The starting design is an 86-residue minibinder that rests its third and fourth helices against a bacterial phosphoenolpyruvate--glycerone phosphotransferase.

Target sequence: MIGFVVVSHSKELAEAAIHLANEMKKYNFPLINGSGTDGDFLGSNPLIIKEAILKAKTDKGVLIFVDIGSSVLNTQVAIDFLKDEGVDVENIKIADAPLVEGLIAGVAVNDEKADIESVLDELKELKTFSKLTY

Starting design: SLSPLEQIRAVLSDVNVNFGDFADDLAKMSEDELEDLLRSIQELKRHAEDQGDDPAAREQLRRYIKRYVKRYIEHAAAQRAARAAQ

A model of the two together, with the target as the first chain:
Amino acid sequence: MIGFVVVSHSKELAEAAIHLANEMKKYNFPLINGSGTDGDFLGSNPLIIKEAILKAKTDKGVLIFVDIGSSVLNTQVAIDFLKDEGVDVENIKIADAPLVEGLIAGVAVNDEKADIESVLDELKELKTFSKLTY
Amino acid sequence: SLSPLEQIRAVLSDVNVNFGDFADDLAKMSEDELEDLLRSIQELKRHAEDQGDDPAAREQLRRYIKRYVKRYIEHAAAQRAARAAQ
Repeated sequence: MIGFVVVSHSKELAEAAIHLANEMKKYNFPLINGSGTDGDFLGSNPLIIKEAILKAKTDKGVLIFVDIGSSVLNTQVAIDFLKDEGVDVENIKIADAPLVEGLIAGVAVNDEKADIESVLDELKELKTFSKLTY
Repeated sequence: SLSPLEQIRAVLSDVNVNFGDFADDLAKMSEDELEDLLRSIQELKRHAEDQGDDPAAREQLRRYIKRYVKRYIEHAAAQRAARAAQ
């Protein structure tokens, strides 16, 4: 199974998203909150994200779910840090999907047979999915 | 007192990153971008210093800060180019 990391500007938002996603989670795999800073302000920190990725990493790799803006940048920097430190980053990917919808869909399909590229392909459909049926 | 750019220069000096390598690019950035960059590298430095202060840890921190500044500059430049194309 793939390890999951959530990166949000808010630790509390990520905790709530993880709590919700756990209702759909069928298998035991790492689901790590990589959000926030050491300070008392909103944002993210590439070193905190890097540590979360390492905690989440399995033989299948890591899939990272992000909220907005600088969370994407800081996650890319965290992956750069890992690469510089000799970690194989080929299977460390950012999900290109809305955070909540992507996380829920991801935990539902993350079984023993899941691979990162097939999950990423499935999540791409969420970019155009309408919440309104008409 | 000190501007965001002057504070960035001080952080880079403290961690032995050459400000001159980035000066032209940093001069193109807005005050808001510079404030965001400053806060980010201060936070990164604070977190890394909690891990240790030996020579190996200092060299790793120098590389972290240098790579972050470079990525941030590239990001800011891309955003400016996108706005200019509108």

Binder helix 3 faces a target loop and the helix that follows it. Binder R39 lies against target F41, binder E43 meets target T37, D38 and N45, binder L44 touches target L47 and F81, and binder H47 hydrogen-bonds to target D38 and E51. On helix 4, binder Y64 settles against target L47 and F81, while binder R67, Y68, R71, Y72 and H75 line the target helix that carries L73, V77, D80 and D84.

All structures and binding effects here are model predictions, and experiments might show something different. Each variant is compared with the baseline, the best design up to that point.

## Variant 1: R46E

For the R46E variant, the predicted strength of binding stays about the same. Neither arginine nor glutamate at this helix 3 position makes a lasting contact with the target, which probably explains why the charge reversal is tolerated. Nearby, binder E43 loses its hydrogen bond to the target D38 backbone and its packing against target N45, but also escapes the like charge of D38. The mutation is not kept.

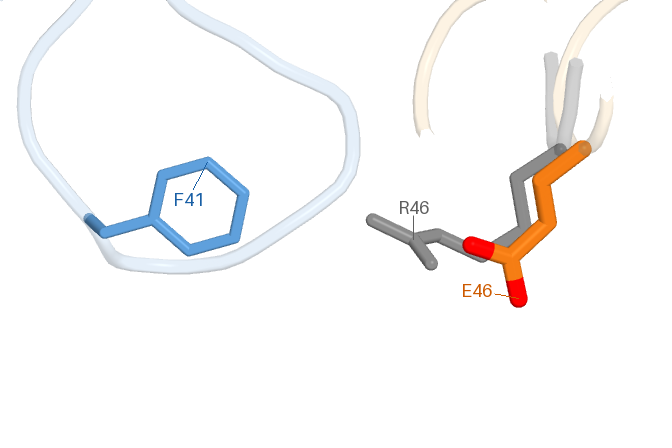
R46E near target F41, with the old side chain in gray, the new one in orange and the target in blue. Here and below, any dashes link polar atoms that lie close in one sampled model; the discussion ignores those that don't recur across predictions.

## Variant 2: Y64G

With Y64G, predicted binding suffers. The tyrosine on binder helix 4 lays its ring against target L47 and F81 and hydrogen-bonds to target K50 and E85. Glycine has no side chain for either job. The variant cannot be placed on the target with confidence, so the loss of these contacts is a plausible but uncertain explanation. The starting design remains the baseline.

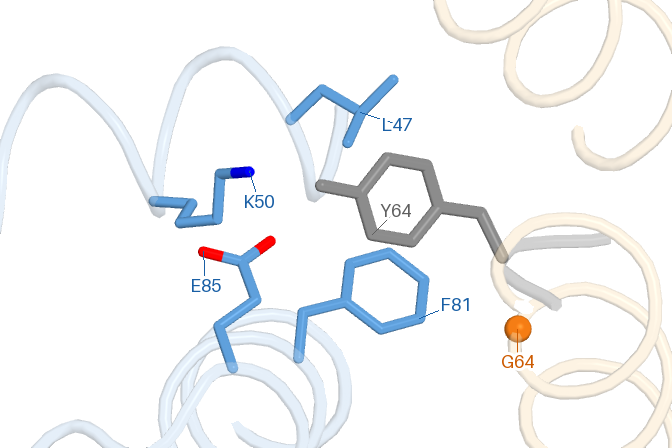
Y64G with target L47, K50, F81 and E85.

## Variant 3: E43D

The binder takes the mutation E43D, and the predicted outcome is a large improvement in binding. Glutamate on helix 3 already touches target T37 and D38 and hydrogen-bonds to the D38 backbone and to target N45. Aspartate, one methylene shorter, keeps these interactions and adds packing against target F41 and a hydrogen bond to the target G39 backbone. Its own backbone also bonds to N45.

The shorter side chain seems to seat the carboxylate where the loop's backbone can donate hydrogen bonds to it, outweighing the nearby negative charge of target D38. E43D enters the baseline.

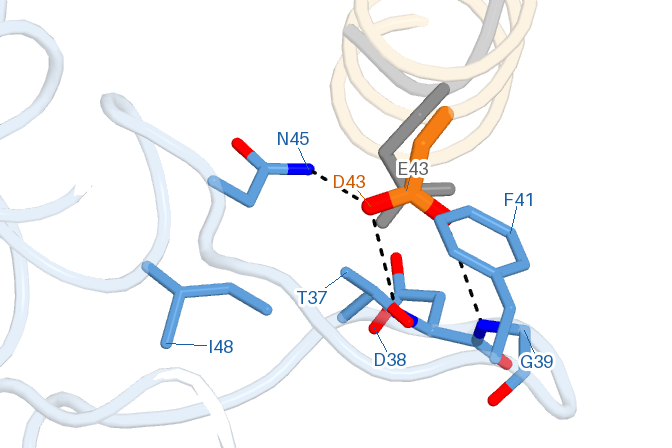
E43D with target T37, D38, G39, F41, N45 and I48.

## Variant 4: Y64G with D43 present

The expected effect of Y64G on this baseline is much weaker binding. Glycine only grazes target F81, and the tyrosine's packing against target L47 and hydrogen bonds to target K50 and E85 are gone. The better fit on helix 3 apparently cannot make up for a gap at helix 4. Binder Y64 stays.

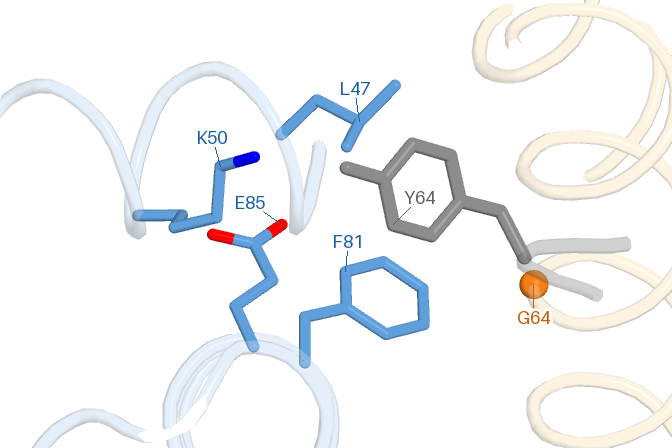
Y64G beside target L47, K50, F81 and E85.

## Variant 5: D43N

The computed affinity with D43N trails that of the baseline. Asparagine still touches target T37 and keeps the bond from its own backbone to target N45, but the side-chain hydrogen bonds to the loop disappear, along with packing against target D38 and F41. Binder R39 also comes away from F41.

Asparagine is nearly the size of aspartate, but it is neutral and replaces an accepting oxygen with a donating NH2 group. This suggests that the loop needs the carboxylate as well as the short reach. Binder D43 is retained.

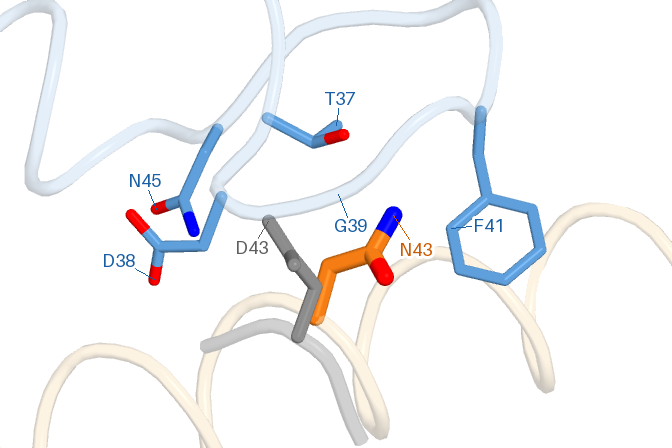
D43N with target T37, D38, G39, F41 and N45.

## Variant 6: D43K

The D43K variant's modelled grip on the target is far looser than before. Lysine makes none of the aspartate's hydrogen bonds and merely brushes target D40, F41 and L42. The disruption spreads along helix 3, where binder R39, L44 and H47 lose contact with target F81, F41 or I48: R39 with F41, L44 with F81 and H47 with I48. A positive charge might look attractive beside target D38, but a long side chain that cannot accept hydrogen bonds seems a poor match for the loop's backbone. The baseline is unchanged.

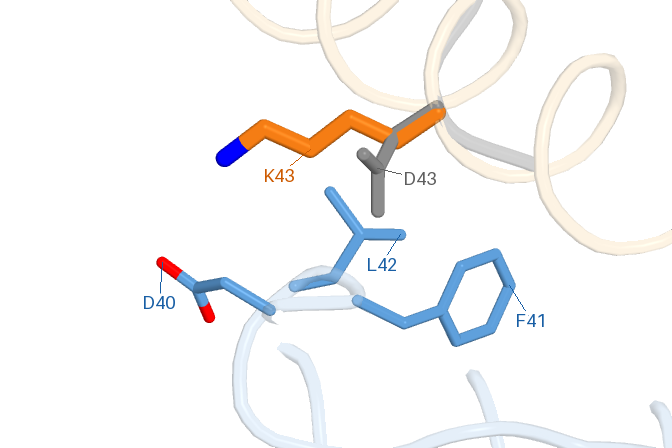
D43K near target D40, F41 and L42, with the old binder superimposed on the new pose.

## Variant 7: L44I

For the L44I variant, the predicted strength of binding grows. In the baseline, this helix 3 leucine sits against a hydrophobic patch formed by target P46, L47 and F81. Isoleucine keeps P46 and L47 but no longer reaches F81. Its shape may fit the patch more comfortably, although the contacts alone do not explain the gain. L44I is carried forward alongside E43D.

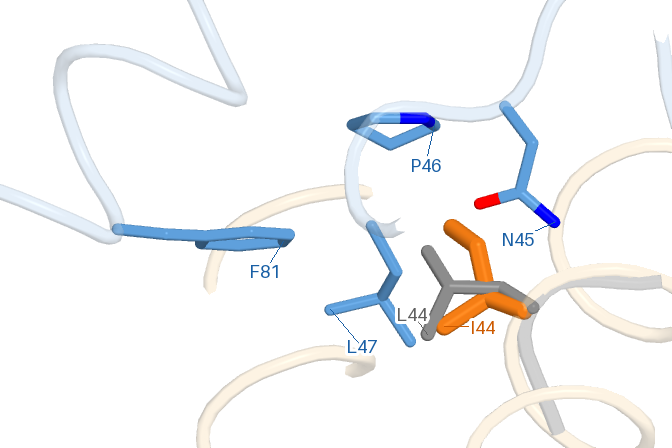
L44I with target N45, P46, L47 and F81.

## Variant 8: H75W

With H75W, modelled binding improves. Histidine, at the end of the contact strip on helix 4, touches only target L73. Tryptophan keeps that contact and extends to target G69 and S70, where a loop leads into the helix. Binder Y68 also gains packing against target N74. The broad indole ring probably helps by covering surface that the smaller imidazole leaves exposed. H75W joins the baseline.

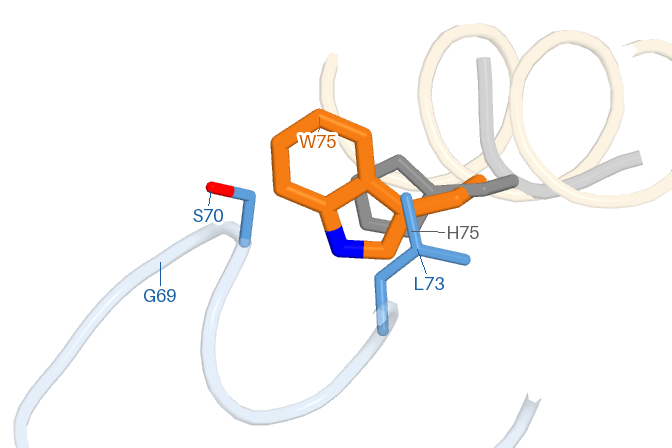
H75W with target G69, S70 and L73.

## Variant 9: Y64L

The binder takes the mutation Y64L, and the predicted outcome is a decline in binding. Leucine preserves the hydrophobic contact with target L47 and F81 but cannot hydrogen-bond to target K50 and E85. Together with the glycine variants, this suggests that the site favors both parts of tyrosine: a ring for the nonpolar patch and a hydroxyl for the charged residues at its edge. The baseline keeps Y64.

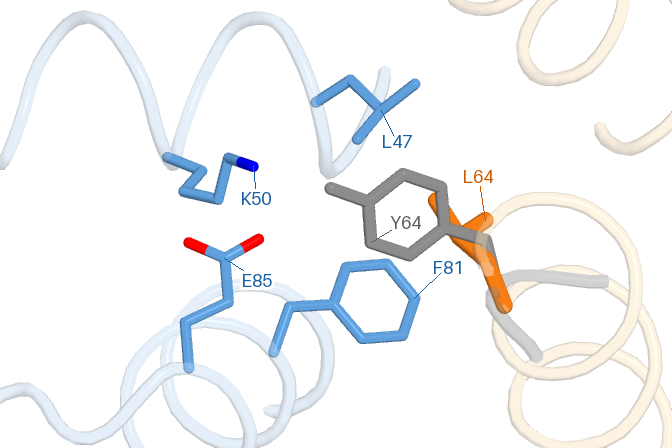
Y64L with target L47, K50, F81 and E85.

## Variant 10: W75L

The expected effect of W75L is that binding gets much weaker. Leucine holds on to target L73 but gives up target G69 and S70, leaving the same footprint that histidine has here. Hydrophobic character alone therefore seems insufficient, and the reach and flat face of tryptophan are the likelier source of its advantage. Binder W75 stays.

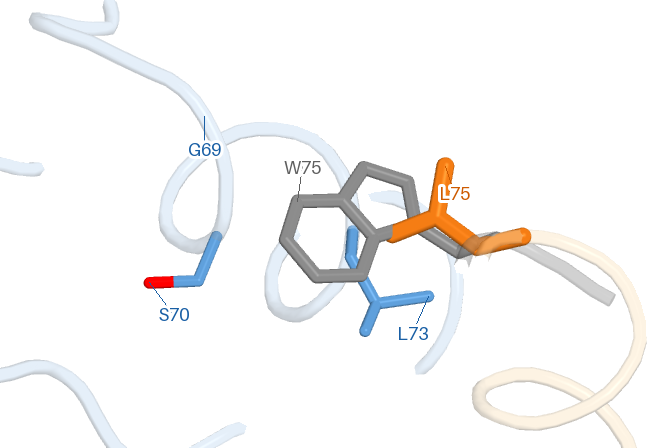
W75L with target G69, S70 and L73.

## Variant 11: D43F

The computed affinity with D43F falls below that of the baseline. Phenylalanine leans on target T37 and F41, and its backbone still bonds to target N45. The ring cannot reproduce the aspartate's side-chain hydrogen bonds to target D38, G39 and N45, and binder R39 again loses target F41. Aromatic packing appears to be an inadequate substitute for a polar fit to this loop. The mutation is dropped.

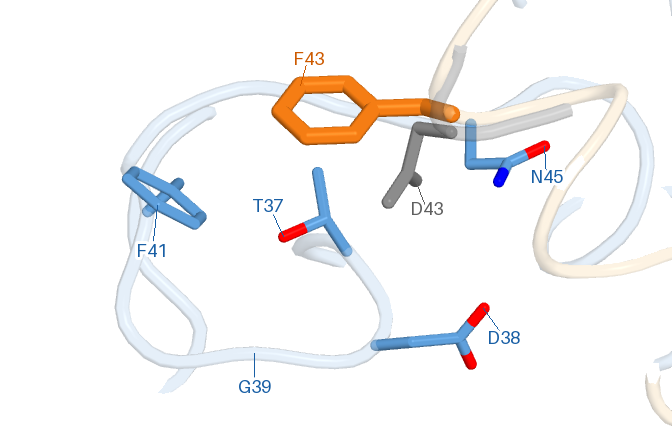
D43F with target T37, D38, G39, F41 and N45.

## Variant 12: I44M

The I44M variant's predicted grip is about as tight as before. Methionine touches target P46 and L47, as isoleucine does, and its longer chain also reaches target F81. Leucine contacts the same residues yet ranks below isoleucine, so touching F81 does not account for the order among these hydrophobic side chains. Binder I44 remains in the baseline.

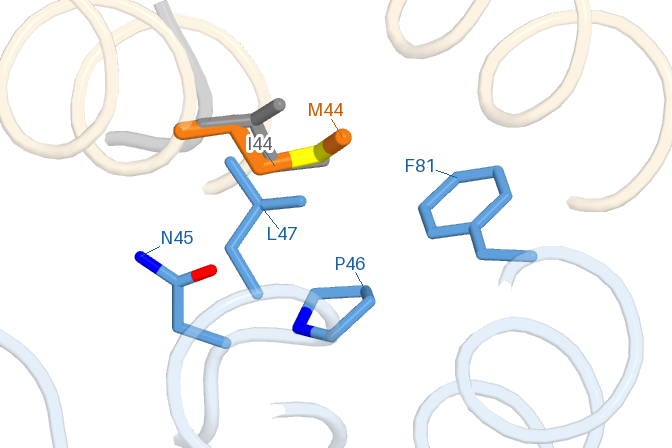
I44M with target N45, P46, L47 and F81.

## Variant 13: D43N with I44 and W75 present

For the D43N variant of this baseline, the modelled strength of binding shrinks. Of the aspartate's contacts with the loop, only the bond from the binder backbone to target N45 survives. Binder R39 loses target F41, and binder Y68 loses its packing against target N74. The result agrees with the earlier asparagine variant and suggests that the carboxylate still matters after gains elsewhere. Binder D43 is kept.

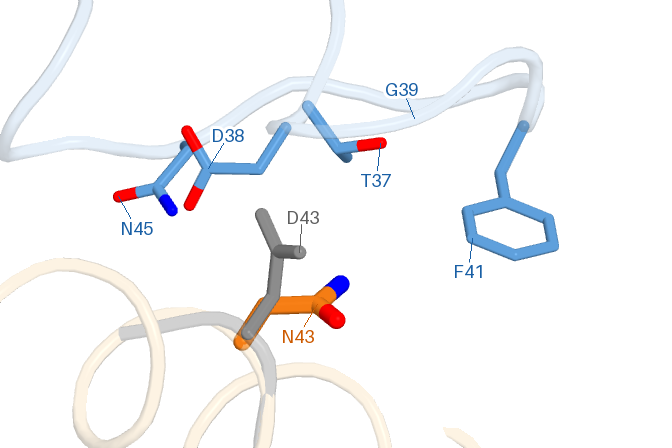
D43N beside target T37, D38, G39, F41 and N45.

## Variant 14: R67Y

With R67Y, predicted binding improves. Arginine on helix 4 lies across target D80 and F81 and forms a salt bridge with target D84. Tyrosine gives up that bridge but keeps the packing, adds target V77 and hydrogen-bonds to D80.

Its neighbors adjust too. Binder R63 now pairs with target D84, while binder R71 gains contact with target L73 and a hydrogen bond to target Q76. The benefit may come from placing a ring on the nonpolar V77 and F81 surface while another arginine takes over the charge pairing. R67Y enters the baseline.

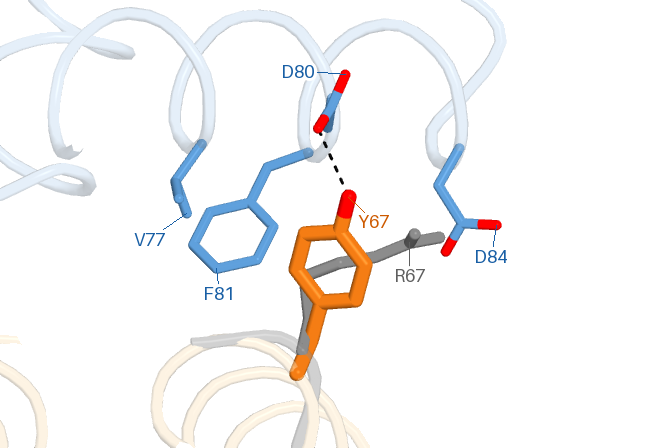
R67Y with target V77, D80, F81 and D84.

## Variant 15: R39L

The binder takes the mutation R39L, and the predicted outcome is essentially no change in binding. Arginine and leucine at this helix 3 position both rest against target F41, so the contact probably depends on the hydrocarbon part of the side chain more than on charge. The salt bridge from binder R63 to target D84 is lost without an evident net cost. The baseline retains R39.

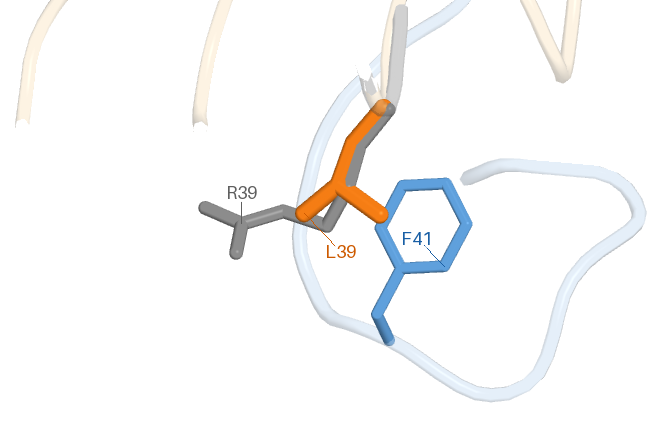
R39L with target F41.

## Variant 16: Q51K

The expected effect of Q51K is that binding gets neither appreciably stronger nor weaker. Glutamine on binder helix 3 hydrogen-bonds to target E51, and lysine turns that contact into a salt bridge. The added attraction may be offset by the cost of drawing charged groups away from water. The mutation is not kept.

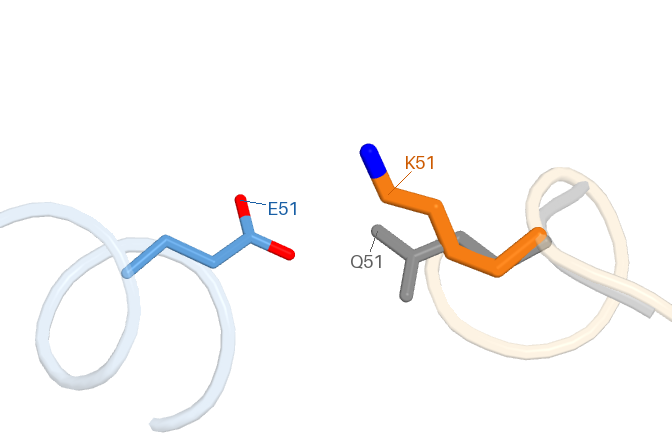
Binder Q51K with target E51.

## The final design and what the target favors

The best design overall carries E43D, L44I, R67Y and H75W. It is predicted to bind far better than the starting design, and its interface is modelled with confidence.

Final design: SLSPLEQIRAVLSDVNVNFGDFADDLAKMSEDELEDLLRSIQDIKRHAEDQGDDPAAREQLRRYIKYYVKRYIEWAAAQRAARAAQ

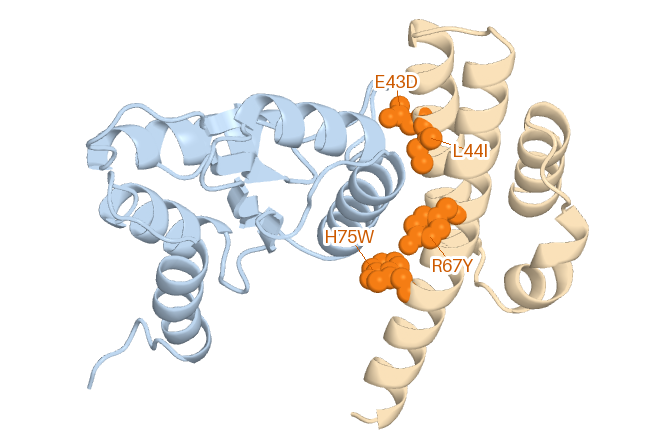
The whole final complex, with the target in pale blue, the binder in pale orange and the side chains that differ from the start as orange spheres.

On binder helix 3, the predictions favor aspartate at position 43, where a short carboxylate can hydrogen-bond to target N45 and to the backbone of target D38 and G39. Next to it, position 44 does better with isoleucine or methionine than with leucine against target P46 and L47. Binder positions 39, 46 and 51 tolerate the substitutions tried but gain nothing from them.

On helix 4, the predictions favor aromatic side chains. Tyrosines at binder positions 64 and 67 cover the hydrophobic surface of target L47, V77 and F81 while hydrogen-bonding to the charged residues around it, and tryptophan at 75 spans target G69, S70 and L73.

They argue against a longer, neutral or positive side chain at binder position 43, against replacing the tyrosine at 64 with a residue that loses its hydrogen bonds, and against a smaller side chain at 75.